Interviewer: What surface of the target does this binder cover?

Designer: It covers a strand edge and the neighbouring helices of a HotDog ACOT-type domain-containing protein from Lactobacillaceae. The 69-residue minibinder pairs its second strand with that edge and rests its helix alongside. All structures and outcomes here are computed, not measured.

Interviewer: The target sequence is MIQKTCQQTRTISERIIFDKDLNDKRTLFGGKTLSLLDENAGLASFKFVKGKIATAGYDHINFWNPITTDKYIKMESFVTGVYHRQIEVFTKIISRDIKTDQPEIAFTSFCTLIVLKSNNEIAIPEIIPETAEEKYLCQGFENRLKQRKTEYLRKNEFLGHLSLN

The starting binder is DNFFARYHVTIYLSFKDKKGRKQTIVNDVVVWGEVTREVVDDVAEFYIDMYGIDPDDVFDIQYEVEDLN

Predicted complex (target, then binder):
């Protein structure tokens, strides 16, 4: 079985936050930041499996501390779970004050990516955590996967109970 | 054209529910690289499994593509 560590998949992007990068509530997610998130998670997945992928969605999206213009960010992504052709990538964003470097957690999310069948004969590795943070996140994968399945099932069941009249 | 090109794909998955009613569920996905019918069908298989839909009850899969590059 091929193995890769979370570190081998780690992808880091750093940037300054400008007024134009914030939404109307002056939080992180203007269009450029959302694009960066998708690119960061996709590259982490590519470092894990060299092949065609599709980003199927994000969940457990949490906005912690708000980001303002006197800060810069570090966006860090790495693989935290594998189930068949599904890859989970965790992303966190740490904001730091430009003058003091005081850090805050600003954002966390999990991304589900699919390794496409056109990648026949590509072996999908096991993911190996090394740090305490990585171990904690990888240990939680099975429960997050079950929660995702439950939410999809609930959507289908919910729809089936609605009246068309 | 290139390996890192990104496309937003909206997939319309149409199936018969357990009561025989026609339903359509819409899912958004980002495909890295060329979007082909085979790719769309592969992604749809993931959603069919996640929603707990019997593949034999699926009668239509349509999609729309938006270039993100």
């Amino acid at each position: 079985m091929i193995q890769k560590t979370c570190q081998q998949t780690r992808t880091i992007s750093e940037r300054i936050i400008f007024d134009k990068d914030l939404n109307d509530k002056r939080t992180l997610f203007g269009g450029k930041t959302l694009s960066l998130l998708d690119e960061n998670a996709g590259l982490a997945s590519f470092k894990f499996v060299k092949g065609k992928i599709a980003t199927a969605g994000y969940d457990h999206i949490n906005f912690w501390n708000p980001i303002t213009t006197d800060k810069y960010i570090k966006m860090e992504s790495f693989v935290t779970g594998v189930y068949h052709r599904q890859i989970e990538v965790f992303t966190k964003i740490i904001s730091r004050d430009i003058k003091t470097d005081q850090p805050e957690i600003a954002f966390t999310s999990f991304c589900t990516l699919i390794v496409l069948k056109s990648n026949n004969e590509i072996a999908i590795p096991e993911i190996i955590p090394e740090t305490a943070e990585e171990k904690y996140l990888c240990q939680g994968f099975e429960n997050r996967l079950k929660q995702r399945k439950t939410e999809y099932l609930r959507k289908n069941e919910f729809l089936g109970h609605l009246s068309l009249n | 054209d290139n390996f890192f090109a990104r496309y937003h794909v909206t997939i319309y998955l149409s199936f018969k529910d357990k009561k025989g009613r026609k339903q359509t569920i819409v899912n958004d996905v980002v495909v890295w690289g060329e979007v082909t019918r085979e790719v769309v069908d592969d992604v749809a298989e993931f959603y069919i499994d996640m929603y707990g839909i019997d593949p034999d009850d699926v009668f239509d899969i349509q999609y729309e593509v938006e270039d993100l590059n």

What does changing the binder's Leu68 to Tyr do?

Designer: It outperforms the start in silico. Leucine in this terminal loop has no stable target contact, whereas tyrosine hydrogen bonds to target Asp38, plausibly through its hydroxyl. This mutant becomes the parent, the design that further substitutions build on.

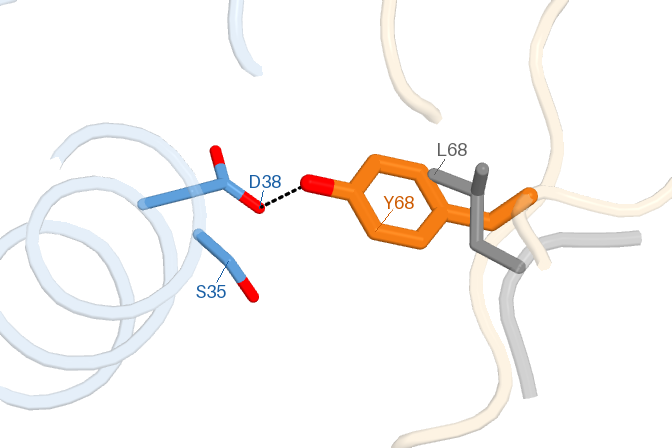
Leu68 to Tyr, with the old side chain gray, the new one orange, and target Ser35 and Asp38 blue. Throughout, dashed lines are the polar contacts of just the one model drawn; the text follows the consensus of the predictions, so the two can differ.

Interviewer: And Trp32 to Phe, on the second strand?

Designer: That is expected to reduce affinity. Tryptophan lies against target Asp38, Glu39, Gly42 and Ile53 and hydrogen bonds to Thr55. The smaller phenyl ring loses both acidic residues and that bond.

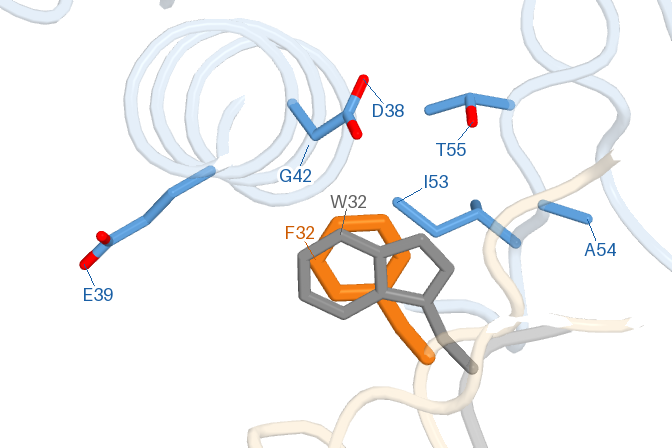
Trp32 to Phe, with target Asp38, Glu39, Gly42, Ile53 and Thr55.

Interviewer: What about Glu45 to Ala, in the helix?

Designer: Predicted affinity is about unchanged. A salt bridge to target Lys117 disappears, so it seems to contribute little. The parent keeps glutamate.

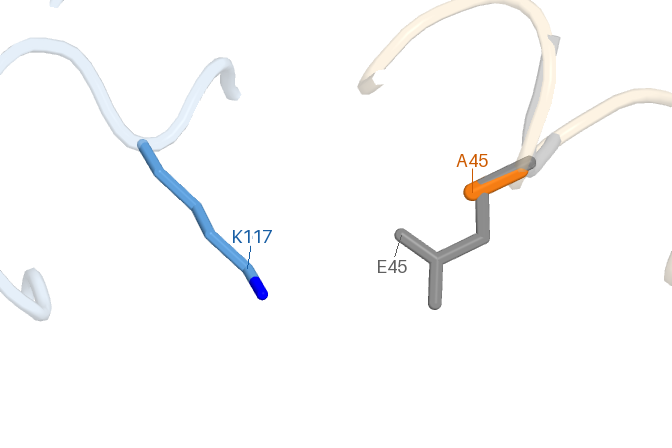
Glu45 to Ala, with target Lys117.

Interviewer: How does Trp32 to Gln fare?

Designer: It underperforms in silico. Backbone pairing with target Ile53 survives, but the contacts with Asp38, Glu39 and Gly42 go, as does the Thr55 bond. A flexible amide probably cannot cover the same surface as an indole.

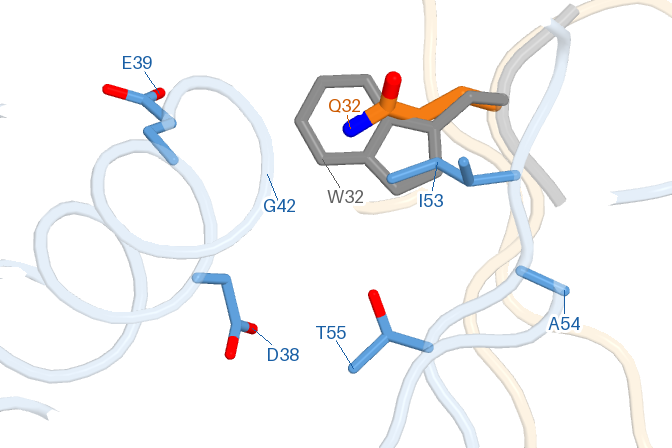
Trp32 to Gln, with target Asp38, Glu39, Gly42 and Ile53.

Interviewer: And Asp49 to Asn, further along the helix?

Designer: The mutant is level with the parent in silico and is not kept. Removing the charge breaks a salt bridge to target Lys149, apparently another dispensable pairing.

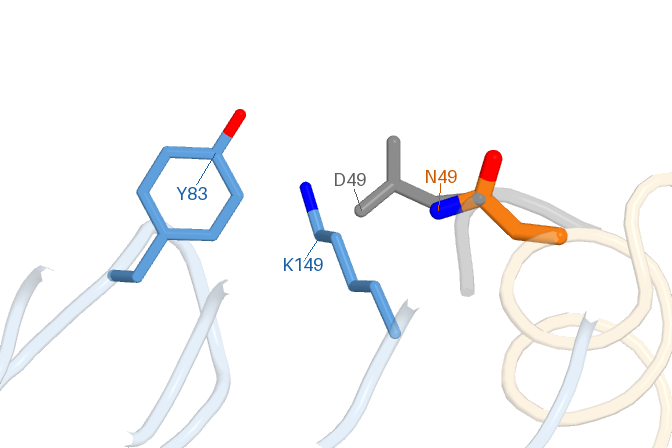
Asp49 to Asn, with target Tyr83 and Lys149.

Interviewer: What happens with Gln23 to Arg, on the second strand?

Designer: This substitution is expected to enhance affinity, and it joins the parent. Glutamine has no lasting partner. Arginine hydrogen bonds to the backbone and side chain of target Asn156 and lies against Leu159 and Gly160, so its extra reach probably helps.

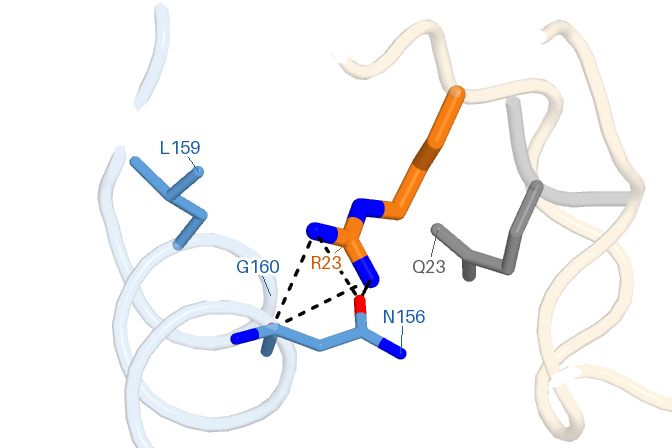
Gln23 to Arg, with target Asn156, Leu159 and Gly160.

Interviewer: And Asp42 to Phe, in the helix?

Designer: In silico, it underperforms. Aspartate touches target Leu116 and Lys117 and accepts a hydrogen bond from the Lys117 backbone. Phenylalanine meets Arg85 and Lys117 but cannot make that bond, which may explain the loss.

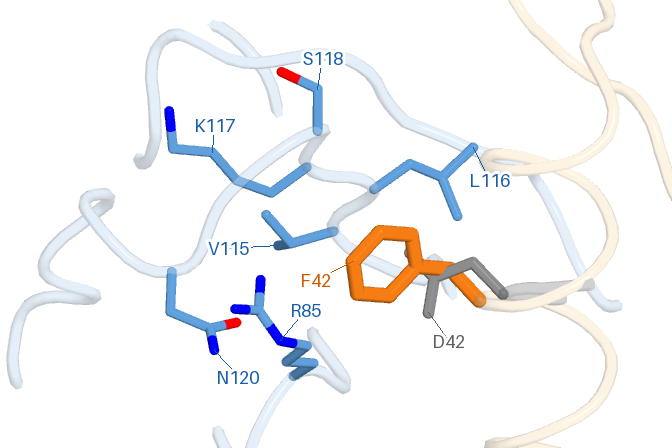
Asp42 to Phe, with target Arg85, Leu116 and Lys117.

Interviewer: What does Trp32 to His do?

Designer: It is expected to reduce affinity. Histidine keeps the hydrogen bond to target Thr55 and touches Ile53 and Ala54, yet leaves Asp38, Glu39 and Gly42. That suggests the bond cannot make up for a smaller ring.

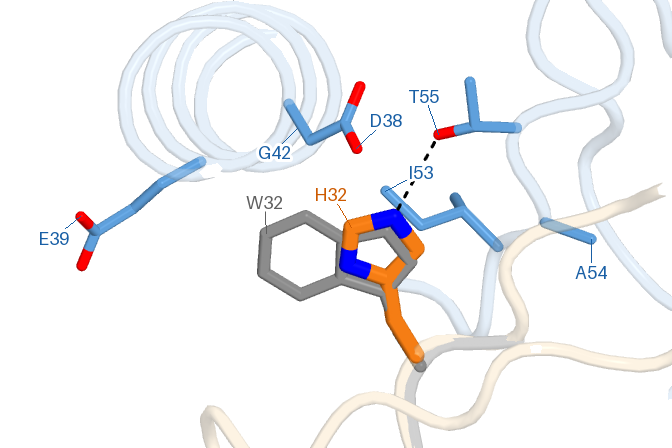
Trp32 to His, with target Glu39, Ile53, Ala54 and Thr55.

Interviewer: How about Val39 to Asp, early in the helix?

Designer: Little change in affinity is expected, so valine stays. Both residues sit against target Lys52 and Leu116. Aspartate adds a salt bridge to Lys52, perhaps offset by the cost of stripping water from the charges.

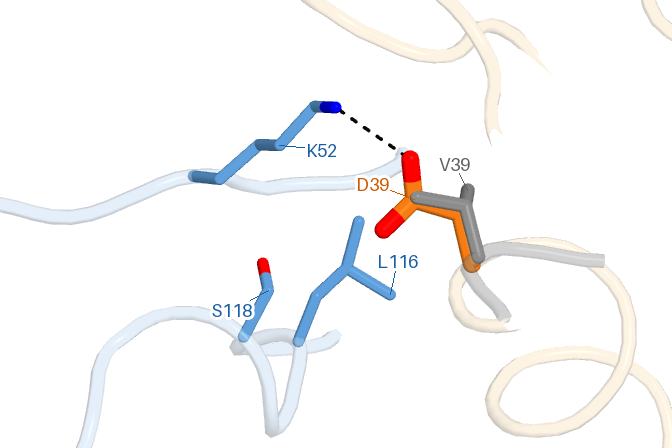
Val39 to Asp, with target Lys52, Leu116 and Ser118.

Interviewer: And Arg6 to Met, on the first strand?

Designer: It roughly matches the parent in silico and is not adopted. Arginine's hydrogen bonds to target Ser35 give way to a glancing contact with Glu39, so they appear unnecessary.

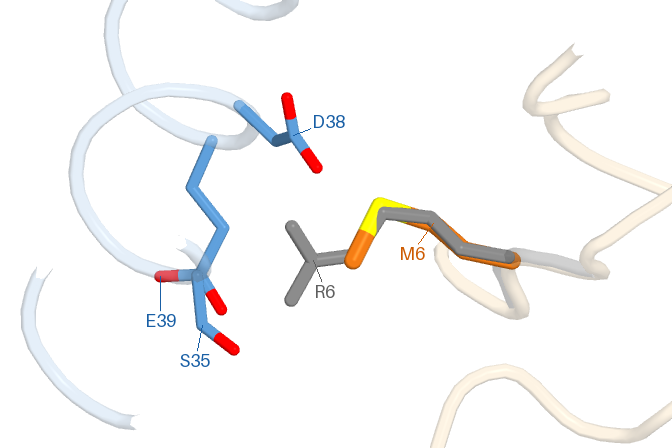
Arg6 to Met, with target Ser35, Asp38 and Glu39.

Interviewer: What if Arg6 to Ile, Val30 to Leu and Trp32 to Phe come together?

Designer: The mutant underperforms in silico. Ile6 loses the bonds to target Ser35. Leu30, on the second strand, keeps its backbone pairing with target Thr55 and reaches Asp38, while Phe32 again covers less than tryptophan. Phe32 is a likely contributor, given its result alone, but the other two are not isolated.

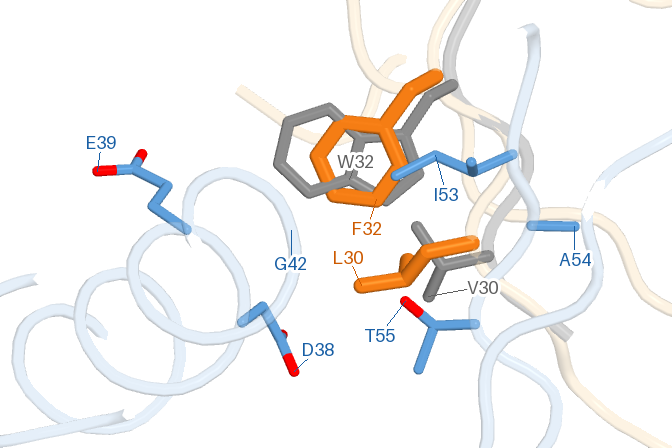
Trp32 to Phe and Val30 to Leu, with target Asp38, Glu39, Ile53 and Thr55.

Interviewer: And Trp32 to Phe alone, now that the parent has Arg23?

Designer: Again it is expected to reduce affinity. The ring now also touches target Phe46, but that apparently does not repay the lost contacts with Asp38, Glu39 and Thr55.

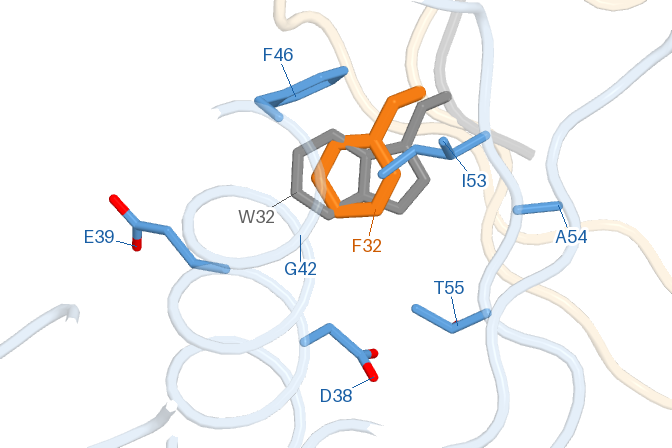
Trp32 to Phe, with target Asp38, Glu39, Phe46 and Thr55.

Interviewer: What about Phe4 to Tyr, Asp42 to Glu and Tyr68 to Leu?

Designer: Together they underperform in silico. In the binder's loops, Tyr4 loses target Phe46, and Leu68 loses Ser35 and Asp38. Glu42 keeps aspartate's contacts and adds a salt bridge to target Arg85. Undoing the earlier gain at position 68 plausibly contributes, though the effects cannot be separated here.

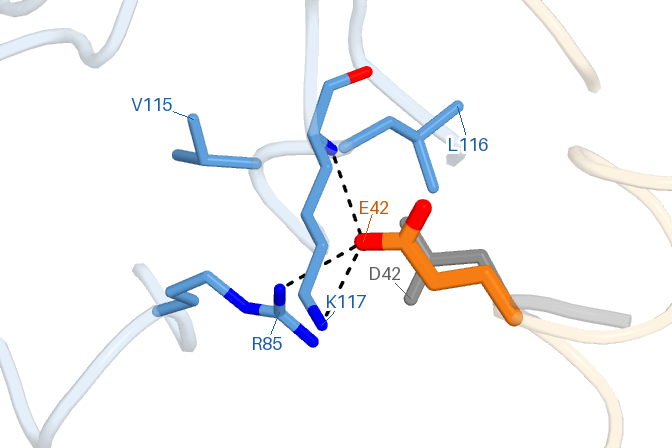
Asp42 to Glu, with target Arg85, Leu116 and Lys117.

Interviewer: And Val29 to Ala, on the second strand?

Designer: There is no clear change in silico, and valine stays. Contact with target Ala54 becomes a faint touch on Thr55. The binder's Trp32 also loses its contact with target Asp38 and its Thr55 bond, hinting that the rest of its packing matters more.

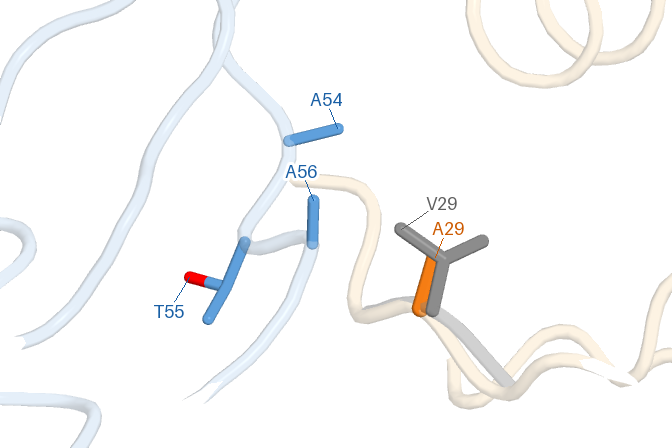
Val29 to Ala, with target Ala54, Thr55 and Ala56.

Interviewer: How does Arg23 to Lys compare?

Designer: Reduced affinity is expected. Lysine keeps the charge but only grazes target Asn156 and Gly160, losing the hydrogen bonds and the Leu159 contact. Arginine's length and broad guanidinium group seem to offer something that charge alone does not.

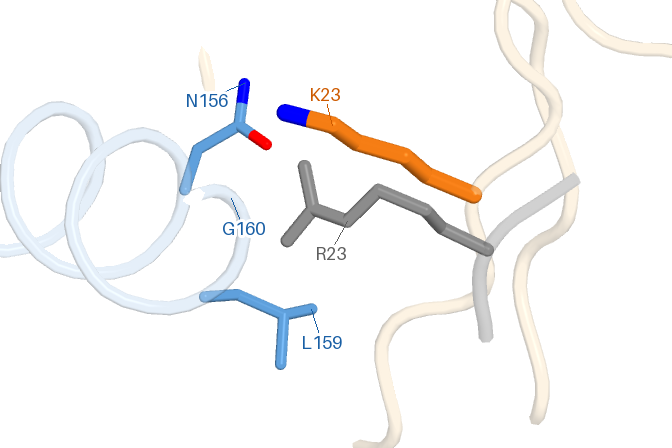
Arg23 to Lys, with target Asn156, Leu159 and Gly160.

Interviewer: What about Arg6 to Met, Val39 to Asp and Tyr47 to Phe together?

Designer: This mutant outperforms the parent in silico and replaces it. Met6 rests against target Glu39. The binder's Asp39 forms a salt bridge to target Lys52 and a hydrogen bond to Ser118. Phe47, in the helix, stays against target Tyr152 but loses the hydroxyl's bond to the Ala56 backbone. Elsewhere, Arg23 loses its bonds to target Asn156. The first two substitutions are neutral singly and the third is never tested alone, so the gain could come from Phe47 or from the combination.

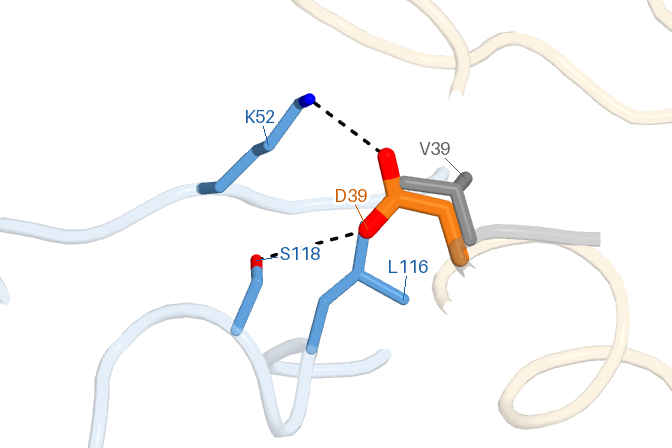
Val39 to Asp, with target Lys52, Leu116 and Ser118.

Interviewer: And Glu45 to Ile?

Designer: Predicted affinity holds about steady, and the parent stands. As with alanine, the salt bridge to target Lys117 goes. The binder's Arg23 regains its bonds to target Asn156, with no net benefit.

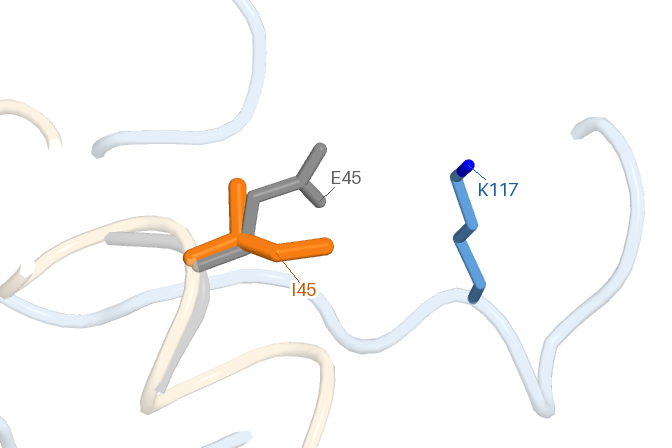
Glu45 to Ile, with target Lys117.

Interviewer: Which design is best overall?

Designer: The one carrying Met6, Arg23, Asp39, Phe47 and Tyr68. It far outperforms the start in silico, and its interface is predicted with confidence. Its sequence is DNFFAMYHVTIYLSFKDKKGRKRTIVNDVVVWGEVTREDVDDVAEFFIDMYGIDPDDVFDIQYEVEDYN

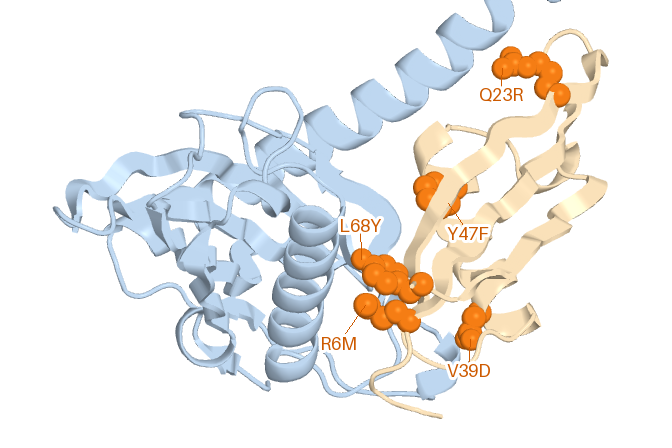
The final complex, with the target pale blue, the binder pale orange and the side chains that differ from the start as orange spheres.

Interviewer: So what does this target want from a binder?

Designer: The predictions favor a strand that pairs through binder positions 30 and 32 with target Thr55 and Ile53, with tryptophan at 32 spreading onto the adjacent helix. They also favor tyrosine at 68 to reach target Asp38, arginine at 23 near target Leu159, and a hydrogen bond acceptor such as aspartate at 42 for the target's Lys117 backbone. Met6, Asp39 and Phe47 are favored as a set.

The binder's Phe46 lies against target Ala56 and Ile114, and its Met50 and Tyr51 against target Tyr152, though no mutant tests them. Binder positions 29, 45 and 49 tolerate the substitutions tried, and a salt bridge alone seems to buy little. The predictions argue against smaller residues at 32, lysine at 23 and phenylalanine at 42.